# Design review: a minibinder for the nitrogenase vanadium-iron protein delta chain

The starting design is a 68-residue minibinder that lays two helices against a bacterial nitrogenase vanadium-iron protein delta chain. Every structure and outcome here comes from a prediction model, and no binding was measured.

Target sequence: MSQSHLDDLFAYVEERCLWQFFSRTWDREENIEGVLNQVGRLLTGQEPLRGTPQERLFYADALAMANDVRERFPWASQVNKEEIEFLLDGLKSRLVDVTITRSTNRELNHHLY

Starting binder: MLEQLRRKRRETERAFERMLRVAARFIEENGDGVTPEQREVIEIFYAYYQEKLRLLDRLIAEEERRRQ

A model of the two together, with the target as the first chain:
């Protein structure tokens, strides 16, 4: 598997996650982490978390994403689990940082008015 | 290290470009349906990457001076 194929996979996963993040009217850190944790489990062949109603909601969103990724990149199941987890951890961190920045901006704007 | 900073800058620039493509597609597909809250999130991503690139450019310049 060439590095350019892995780069294509990671770029696609990031773009799909950004789309989901932009489409949501919710931007709480808990929701971002919950969905991405389930995506990581599904892409690495681990059993998804479905014990709570919240986990089942995250699973539904994550399943749709994981199926789309596997359809486009059928070889993704052969990618090292640590590489997939590293990518998703990086993406999760960026999305959480944006959520924190948004909360800070709202507090500053409230203070001014 | 300088080479590590330059690599991180390239990676950050590529991530910024991906975000911009997704945002443009999202706005195109949703048109009038894009909420102010969704637009705010996109604007924060834009500012986030701009600031990160500014910081990396500053750190690279500082490291280049240290090596003189």
């Amino acid at each position: 598997m060439s590095q350019s194929h892995l780069d294509d996979l990671f770029a696609y996963v990031e773009e799909r996650c950004l789309w989901q993040f932009f489409s949501r009217t919710w931007d709480r850190e808990e929701n971002i982490e919950g969905v991405l944790n389930q995506v990581g489990r599904l892409l690495t062949g681990q059993e998804p978390l479905r014990g709570t109603p919240q986990e089942r909601l995250f699973y539904a969103d994550a399943l749709a994403m994981a199926n789309d990724v596997r359809e486009r990149f059928p070889w993704a199941s052969q990618v090292n689990k640590e590489e997939i987890e590293f990518l998703l951890d990086g993406l999760k961190s960026r999305l959480v940082d944006v959520t924190i920045t948004r909360s800070t901006n709202r507090e500053l704007n409230h203070h001014l008015y | 290290m300088l080479e590590q900073l330059r690599r991180k800058r390239r990676e950050t620039e590529r991530a910024f470009e991906r975000m911009l493509r997704v945002a443009a597609r999202f706005i195109e597909e949703n048109g009038d349906g894009v909420t102010p809250e969704q637009r705010e999130v996109i604007e924060i991503f834009y500012a986030y990457y701009q600031e990160k690139l500014r910081l990396l450019d500053r750190l690279i310049a500082e490291e280049e001076r240290r090596r003189q």

The binder's first helix runs along the target's Ala11 to Ser23, covering Leu18, Trp19 and Phe22 and forming salt bridges with Glu14 and Glu15. Its second helix also covers target Phe22 and reaches Phe21 and the stretch from Arg94 to Arg106. Each candidate is compared with the parent, the best design so far, and edited residues are always the binder's.

Candidate 1. Arg18, which forms a salt bridge with target Glu14, goes to Gln, and Val22, nestled among target Glu15, Leu18, Trp19 and Phe22, goes to Ser. The candidate ranks far worse, with no reliable placement on the target. Losing a charge pair and putting a hydroxyl in a nonpolar patch could both contribute.

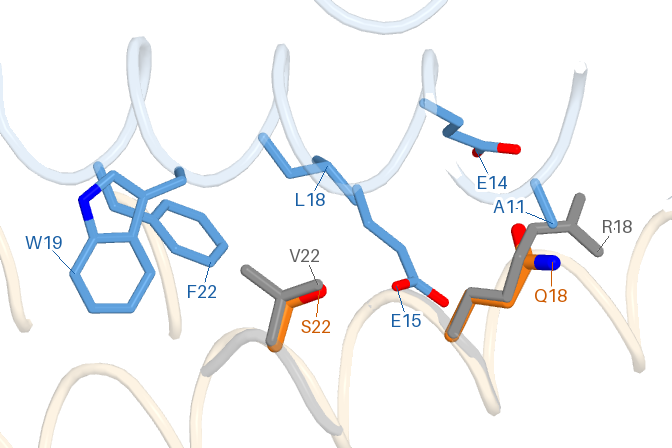
Val22 to Ser and Arg18 to Gln, overlaid on the parent's pose near target Glu14, Leu18 and Phe22, with old side chains gray, new ones orange and target residues blue. Here and below, any dashes link polar atoms that lie close in one sampled model; only those that persist from model to model count as bonds in the text.

Candidate 2. The edits are Ala15 to Ser, Arg18 to Gln, Met19 to Pro and Phe45 to Ile. Ala15 grazes target Glu14 and Arg18 pairs with it, while Met19 and Phe45 both cover target Leu18 and Phe22. Predicted binding is greatly reduced, and the pose is uncertain. A helix-breaking proline is one suspect among several.

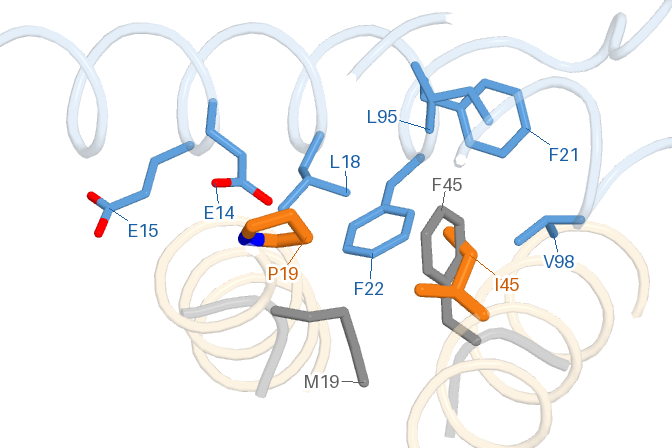
Phe45 to Ile and Met19 to Pro, overlaid on the parent's pose near target Leu18, Phe21 and Phe22.

Candidate 3. Met19, against target Leu18 and Phe22, goes to Ile, and Phe26, against target Trp19, Phe22 and Ser23, goes to Tyr. The pair is predicted to be very harmful, leaving no dependable pose. Isoleucine's branch or tyrosine's hydroxyl may fit poorly.

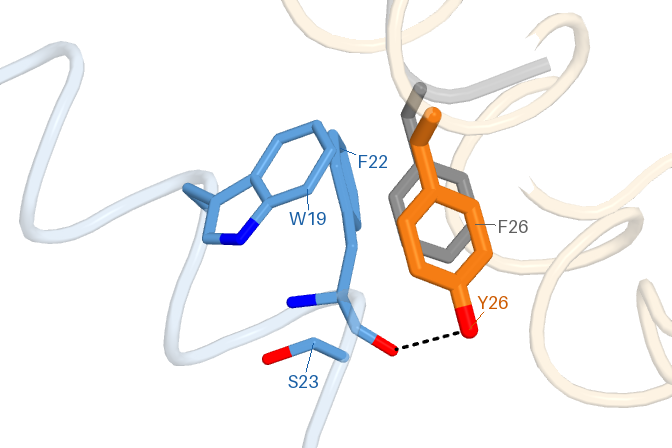
Phe26 to Tyr beside target Trp19, Phe22 and Ser23.

Candidate 4. Arg25, resting on target Trp19, goes to Glu, and Glu40, paired with target Arg106, goes to Tyr. Predicted binding is essentially unchanged, and the parent stays. Glu25 only brushes Trp19 and Tyr40 finds no lasting partner, suggesting that both original contacts are dispensable.

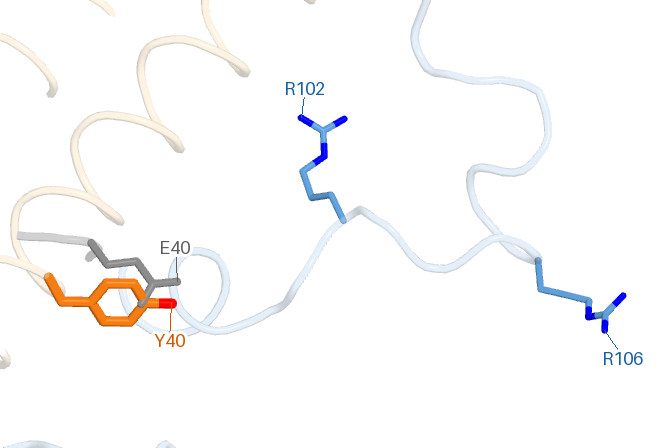
Glu40 to Tyr near target Arg102 and Arg106.

Candidate 5. Val22, in the patch around target Leu18 and Trp19, goes to Trp, and Glu40, the partner of target Arg106, goes to Tyr. This is predicted to diminish binding sharply, and the model cannot settle on a pose. Since Tyr40 was tolerated in candidate 4, the likelier cause is a tryptophan too bulky for valine's space.

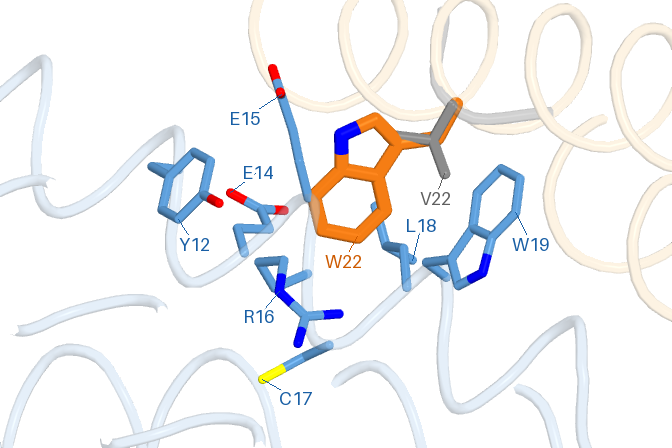
Val22 to Trp, overlaid on the parent's pose near target Glu15, Leu18 and Trp19.

Candidate 6. The edits are Arg21 to Met, Asn30 to Leu, Ile42 to Met and Phe45 to Ile. Arg21 pairs with target Glu15, Asn30 has no steady partner, and Ile42 and Phe45 press on target Phe22. The candidate ranks worse and has no trustworthy pose. Losing the salt bridge or reshaping the cover over Phe22 may be responsible.

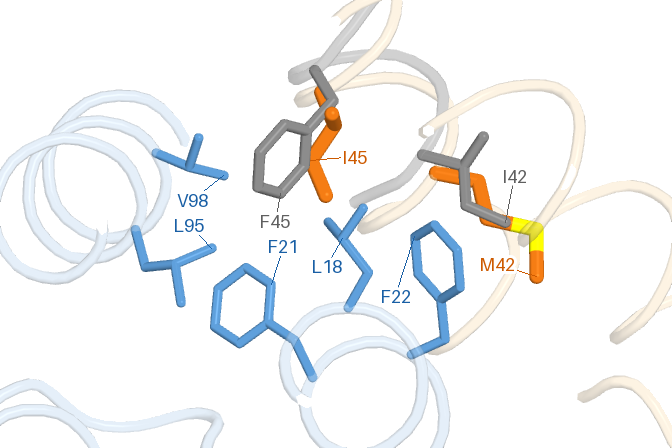
Phe45 to Ile and Ile42 to Met beside target Leu18, Phe21 and Phe22.

Candidate 7. Ala15, which just reaches target Glu14, goes to Trp, and Leu55, clear of the target, goes to Glu. These edits are predicted to boost binding greatly, and the candidate becomes the parent. Trp15 lies against target Arg94, while Glu55 makes no steady contact. The broad ring plausibly adds surface that alanine cannot reach, though neither edit is tested alone. The binder gives up contacts with target Thr101, Arg102 and Arg106.

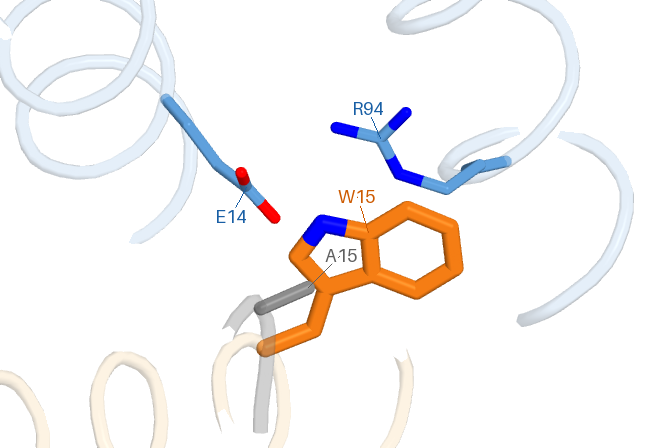
Ala15 to Trp beside target Glu14 and Arg94.

Candidate 8. Phe26, on target Trp19, Phe22 and Ser23, goes to Asn. Tyr48, which hydrogen-bonds to target Asp97 and leans on Val98, goes to Phe. The result ranks far worse, with no credible pose. Removing an aromatic ring at one site and a bonding hydroxyl at the other could each be costly.

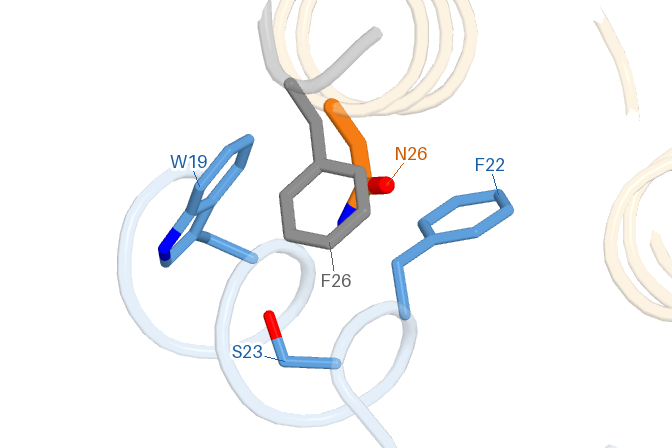
Phe26 to Asn beside target Trp19, Phe22 and Ser23.

Candidate 9. Met19, covering target Leu18 and Phe22, goes to Gln, and Gln38, skimming target Phe22, Ser23 and Arg24, goes to Leu. Predicted binding is much reduced, and the binder's placement is unresolved. A polar amide may suit the nonpolar patch poorly, and leucine's side chain cannot hydrogen-bond to the target's backbone.

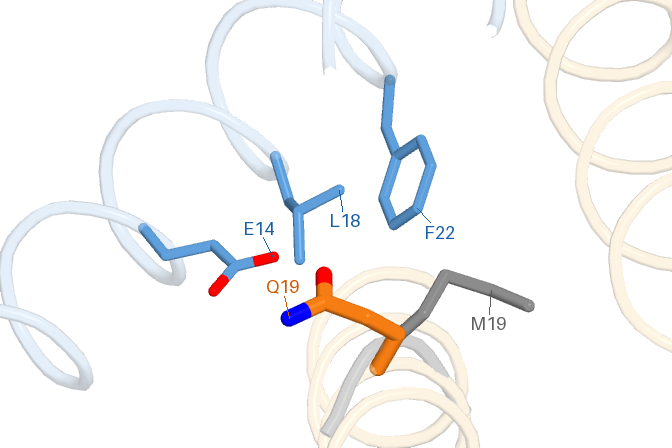
Met19 to Gln, overlaid on the parent's pose near target Glu14, Leu18 and Phe22.

Candidate 10. Val22, among target Glu15, Leu18, Trp19 and Phe22, goes to Ile, and Val41, on target Phe21 and Phe22, goes to Asp. The combination is predicted to be harmful. Ile22 keeps the same neighbors, while Asp41 trades the rings for salt bridges with target Arg24 and Arg102. Those may not repay the lost packing, or Ile22 may be too large.

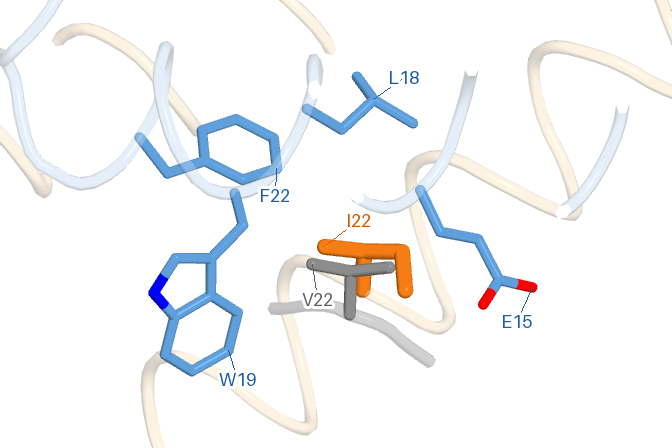
Val22 to Ile among target Glu15, Leu18, Trp19 and Phe22.

Candidate 11. The edits are Phe26 to Tyr, Gln38 to Asn, Glu40 to Lys and Phe45 to Leu. Phe26, Gln38 and Phe45 all adjoin target Phe22, while Glu40 now has no steady partner. This candidate ranks worse. Tyr26 loses target Ser23, Asn38 bonds to the Phe22 backbone, and Lys40 grazes target Asn105. Leu45 touches target Val98 and Thr101 but leaves Leu18, Phe21 and Phe22, a plausible source of the loss.

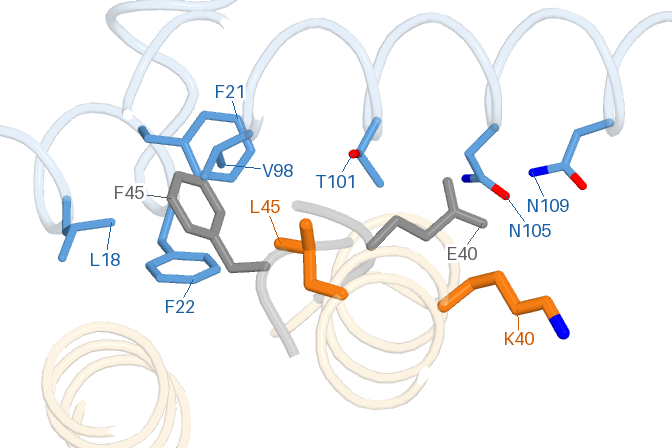
Phe45 to Leu and Glu40 to Lys near target Phe21, Phe22, Val98, Thr101 and Asn105.

Candidate 12. The edits are Gln4 to Glu, Gln38 to Asn, Val41 to Arg and Leu59 to Met. Gln38 skims target Phe22 to Arg24, Val41 sits on target Phe21 and Phe22, and the others are off the interface. Predicted binding is improved, and all four edits carry forward. Arg41 keeps both rings and hydrogen-bonds to the backbone of target Phe21, Trp26 and Asp27, while Asn38 bonds to that of Phe22. These bonds may outweigh repulsion between Arg41 and target Arg24.

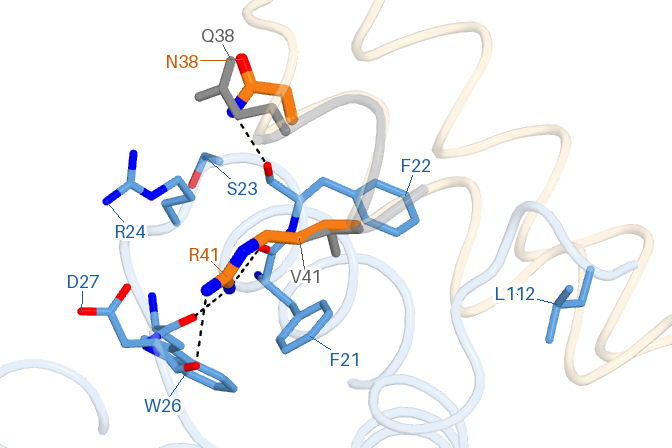
Val41 to Arg and Gln38 to Asn beside target Phe21, Phe22, Arg24, Trp26 and Asp27.

Candidate 13. Met19, on target Leu18 and Phe22, goes to Gly, and Asn38, bonded to the target's Phe22 backbone, goes back to Gln. The candidate ranks better and becomes the parent. Gly19 hardly meets the target, but the binder's Trp15 gains target Glu14, Leu18 and Leu91. Gln38 bonds to the backbone of target Ser23 and rests against Arg24. Removing methionine may let the tryptophan settle in, although the two edits are not separated.

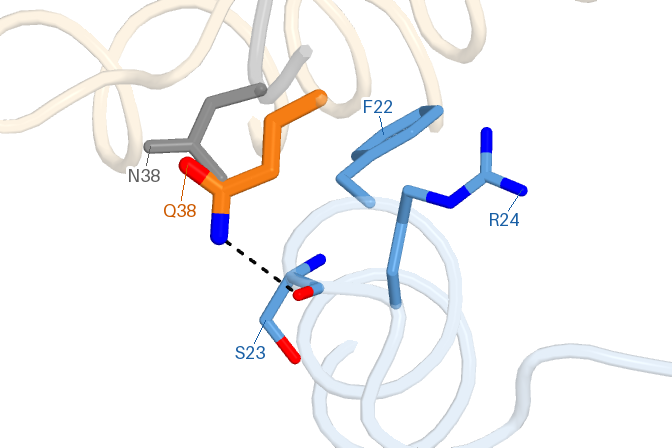
Asn38 to Gln beside target Phe22, Ser23 and Arg24.

Candidate 14. Arg41, bonded to the backbone of target Phe21, Trp26 and Asp27, goes to Glu, and Ile44, on target Val98, goes to Leu. The edits are predicted to be harmless, without displacing the parent. Glu41 keeps the packing on target Phe21 and Phe22 and forms salt bridges with target Arg24 and Arg102, perhaps compensating for the lost backbone bonds. Leu44 shifts to Arg102.

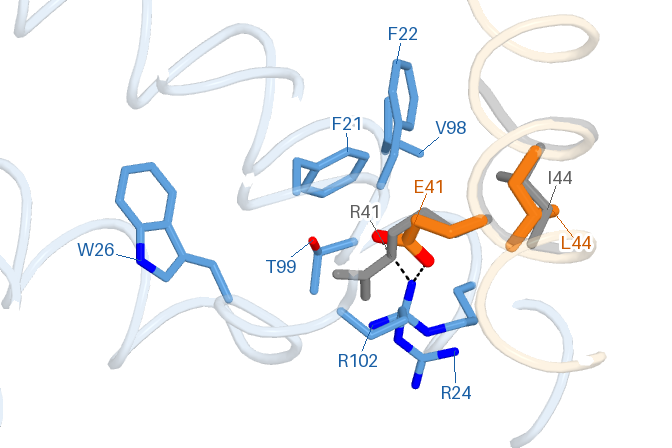
Arg41 to Glu and Ile44 to Leu near target Phe21, Arg24, Val98 and Arg102.

Candidate 15. Arg41, reaching the target's Trp26 and Asp27 backbone, goes to Asn, and Phe45, on target Leu18 and Phe22, goes to Val. Together they are predicted to diminish binding. Asn41 bonds to target Phe21, Asp27 and Arg102 but loses Trp26. Val45 still meets Leu18 and Phe22, while the binder's Trp15 loses target Leu18 and Leu95. The smaller side chains may seat the binder less snugly.

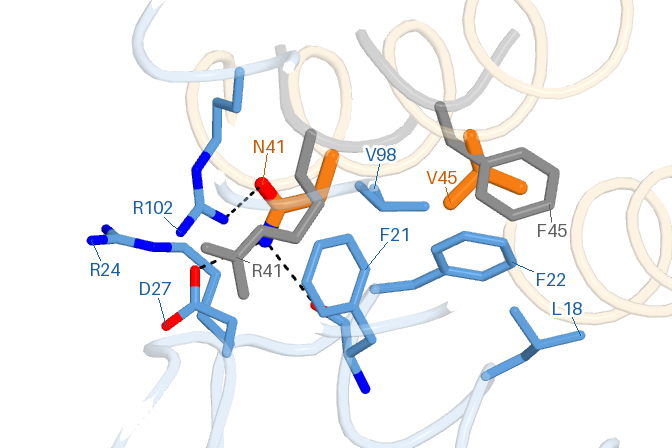
Arg41 to Asn and Phe45 to Val near target Leu18, Phe21, Phe22, Asp27 and Arg102.

Candidate 16. Trp15, spanning target Glu14, Leu18, Leu91, Arg94 and Leu95, goes to Ala, and Arg41, at the target's Arg24 to Asp27 loop, goes to Asn. The result ranks worse. Ala15 only grazes Glu14, Asn41 loses target Phe22 and Trp26, and the binder's Arg18 loses its salt bridge with target Glu15. Both ends of the interface appear to loosen.

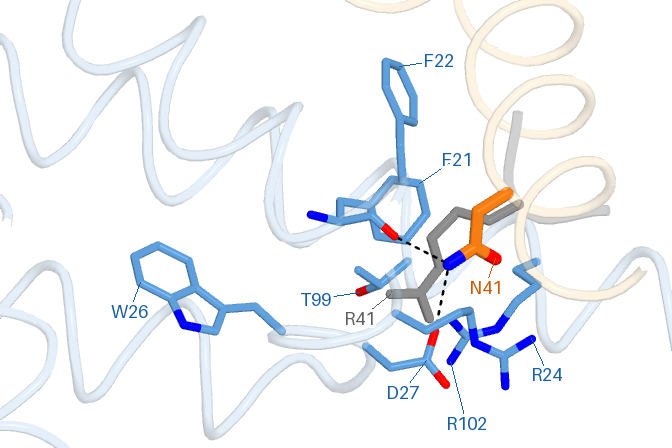
Arg41 to Asn near target Phe21, Arg24, Trp26 and Asp27.

Candidate 17. Trp15 to Ala and Arg41 to Asn, at those same sites, are joined by Ile44 to Arg and Tyr46 to Trp. Ile44 touches target Val98, and Tyr46 has no steady partner. Predicted binding is reduced. The pose shifts, with Arg44 bonding to the backbone of target Thr99 and Thr101 and Trp46 meeting target Glu107. These gains apparently cannot offset Ala15 losing contact and Asn41 keeping only target Phe21.

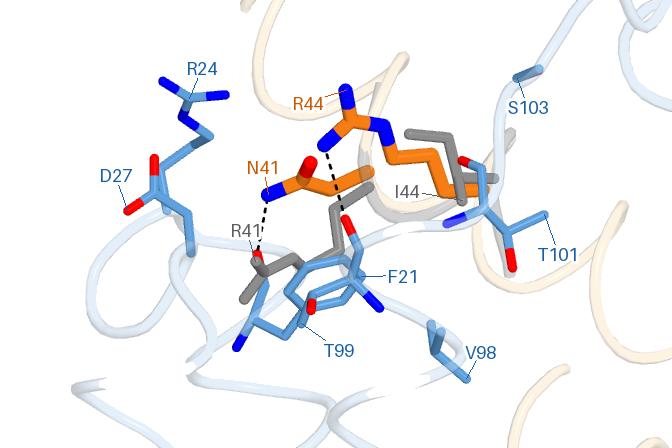
Arg41 to Asn and Ile44 to Arg, with the parent overlaid on the new pose, near target Phe21, Thr99 and Thr101.

Candidate 18. Asn30, brushing target Trp19, goes to Gln, and Gln38, bonded to the target's Ser23 backbone, goes to Glu. The pair is predicted to be harmful. Gln30 still only brushes Trp19, while Glu38 touches Ser23 without the bond, probably because its carboxylate cannot donate one. The binder's Glu37 also loses a backbone hydrogen bond with target Arg24.

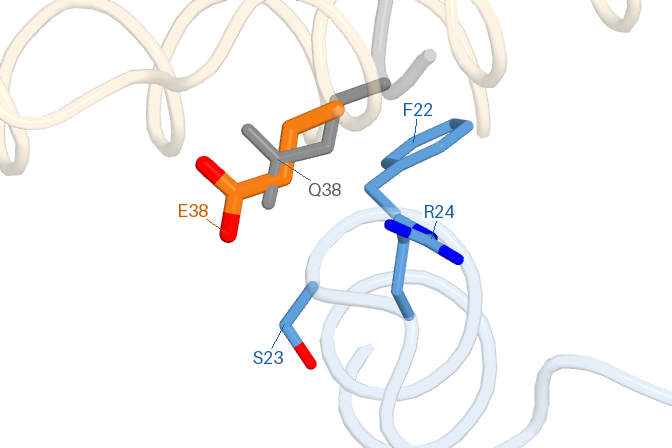
Gln38 to Glu beside target Phe22, Ser23 and Arg24.

Candidate 19. The edits are Glu11 to Asp, Gln38 to Asn, Glu43 to Asp and Phe45 to Tyr. Glu11 has no steady partner, Gln38 bonds to target Ser23, Glu43 grazes target His111, and Phe45 covers target Leu18 and Phe22. The candidate ranks worse. Asn38 bonds to the Phe22 and Ser23 backbone, Tyr45 keeps its neighbors, and the binder's Tyr49 stops packing against target Arg94. The contacts offer no clear explanation, though aspartate generally favors helices less than glutamate does.

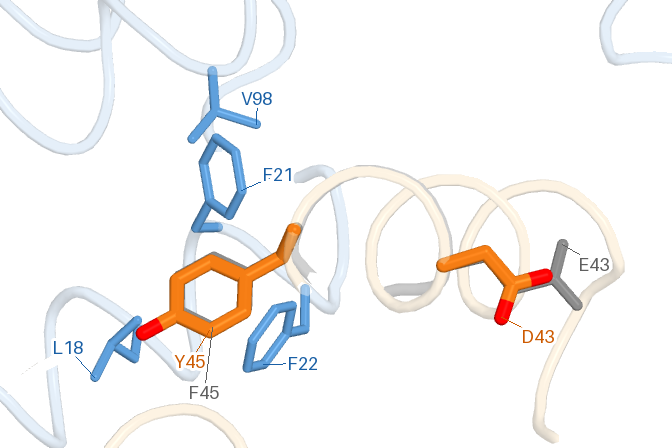
Phe45 to Tyr and Glu43 to Asp, with target Leu18, Phe21, Phe22 and Val98.

The best design is candidate 13, which ranks far better than the start and has a confidently predicted interface. It carries Gln4 to Glu, Ala15 to Trp, Met19 to Gly, Val41 to Arg, Leu55 to Glu and Leu59 to Met.

Final binder: MLEELRRKRRETERWFERGLRVAARFIEENGDGVTPEQRERIEIFYAYYQEKLRELDRMIAEEERRRQ

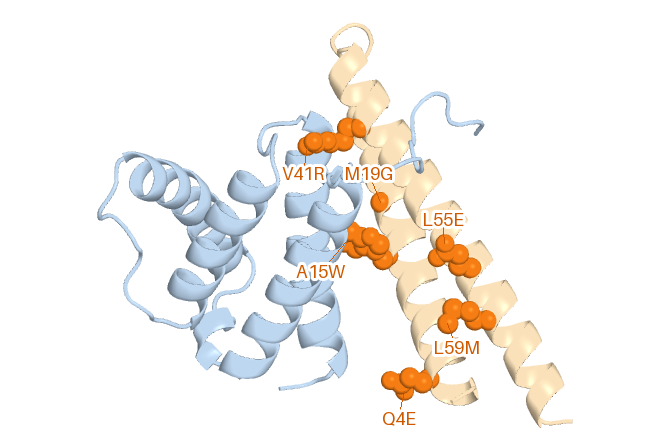
The final complex, with the target pale blue, the binder pale orange and side chains that differ from the start as orange spheres.

The predictions favor a binder that covers the target's Leu18, Trp19 and Phe22 and is anchored on both sides, though edits were always tested in groups. On the binder's first helix, they favor a large ring at 15 reaching target Leu91, Arg94 and Leu95, with room left at 19. Arg18 pairs with target Glu14 and Glu15, while compact Val22 and aromatic Phe26 cover the nonpolar patch.

On the second helix, they favor a hydrogen-bond donor at 38 and a long side chain at 41 that crosses target Phe21 and Phe22 to polar partners beyond. Arginine serves there, as does glutamate alongside Leu44. Phe45 covers target Leu18 and Phe22, and Tyr48 and Tyr49 meet target Arg94, Asp97 and Val98. Positions 25 and 40 appear tolerant.

The predictions argue against replacing the binder's Val22, Phe26 or Phe45, shrinking Trp15, placing leucine or glutamate at 38, or using short aspartate or asparagine at 41.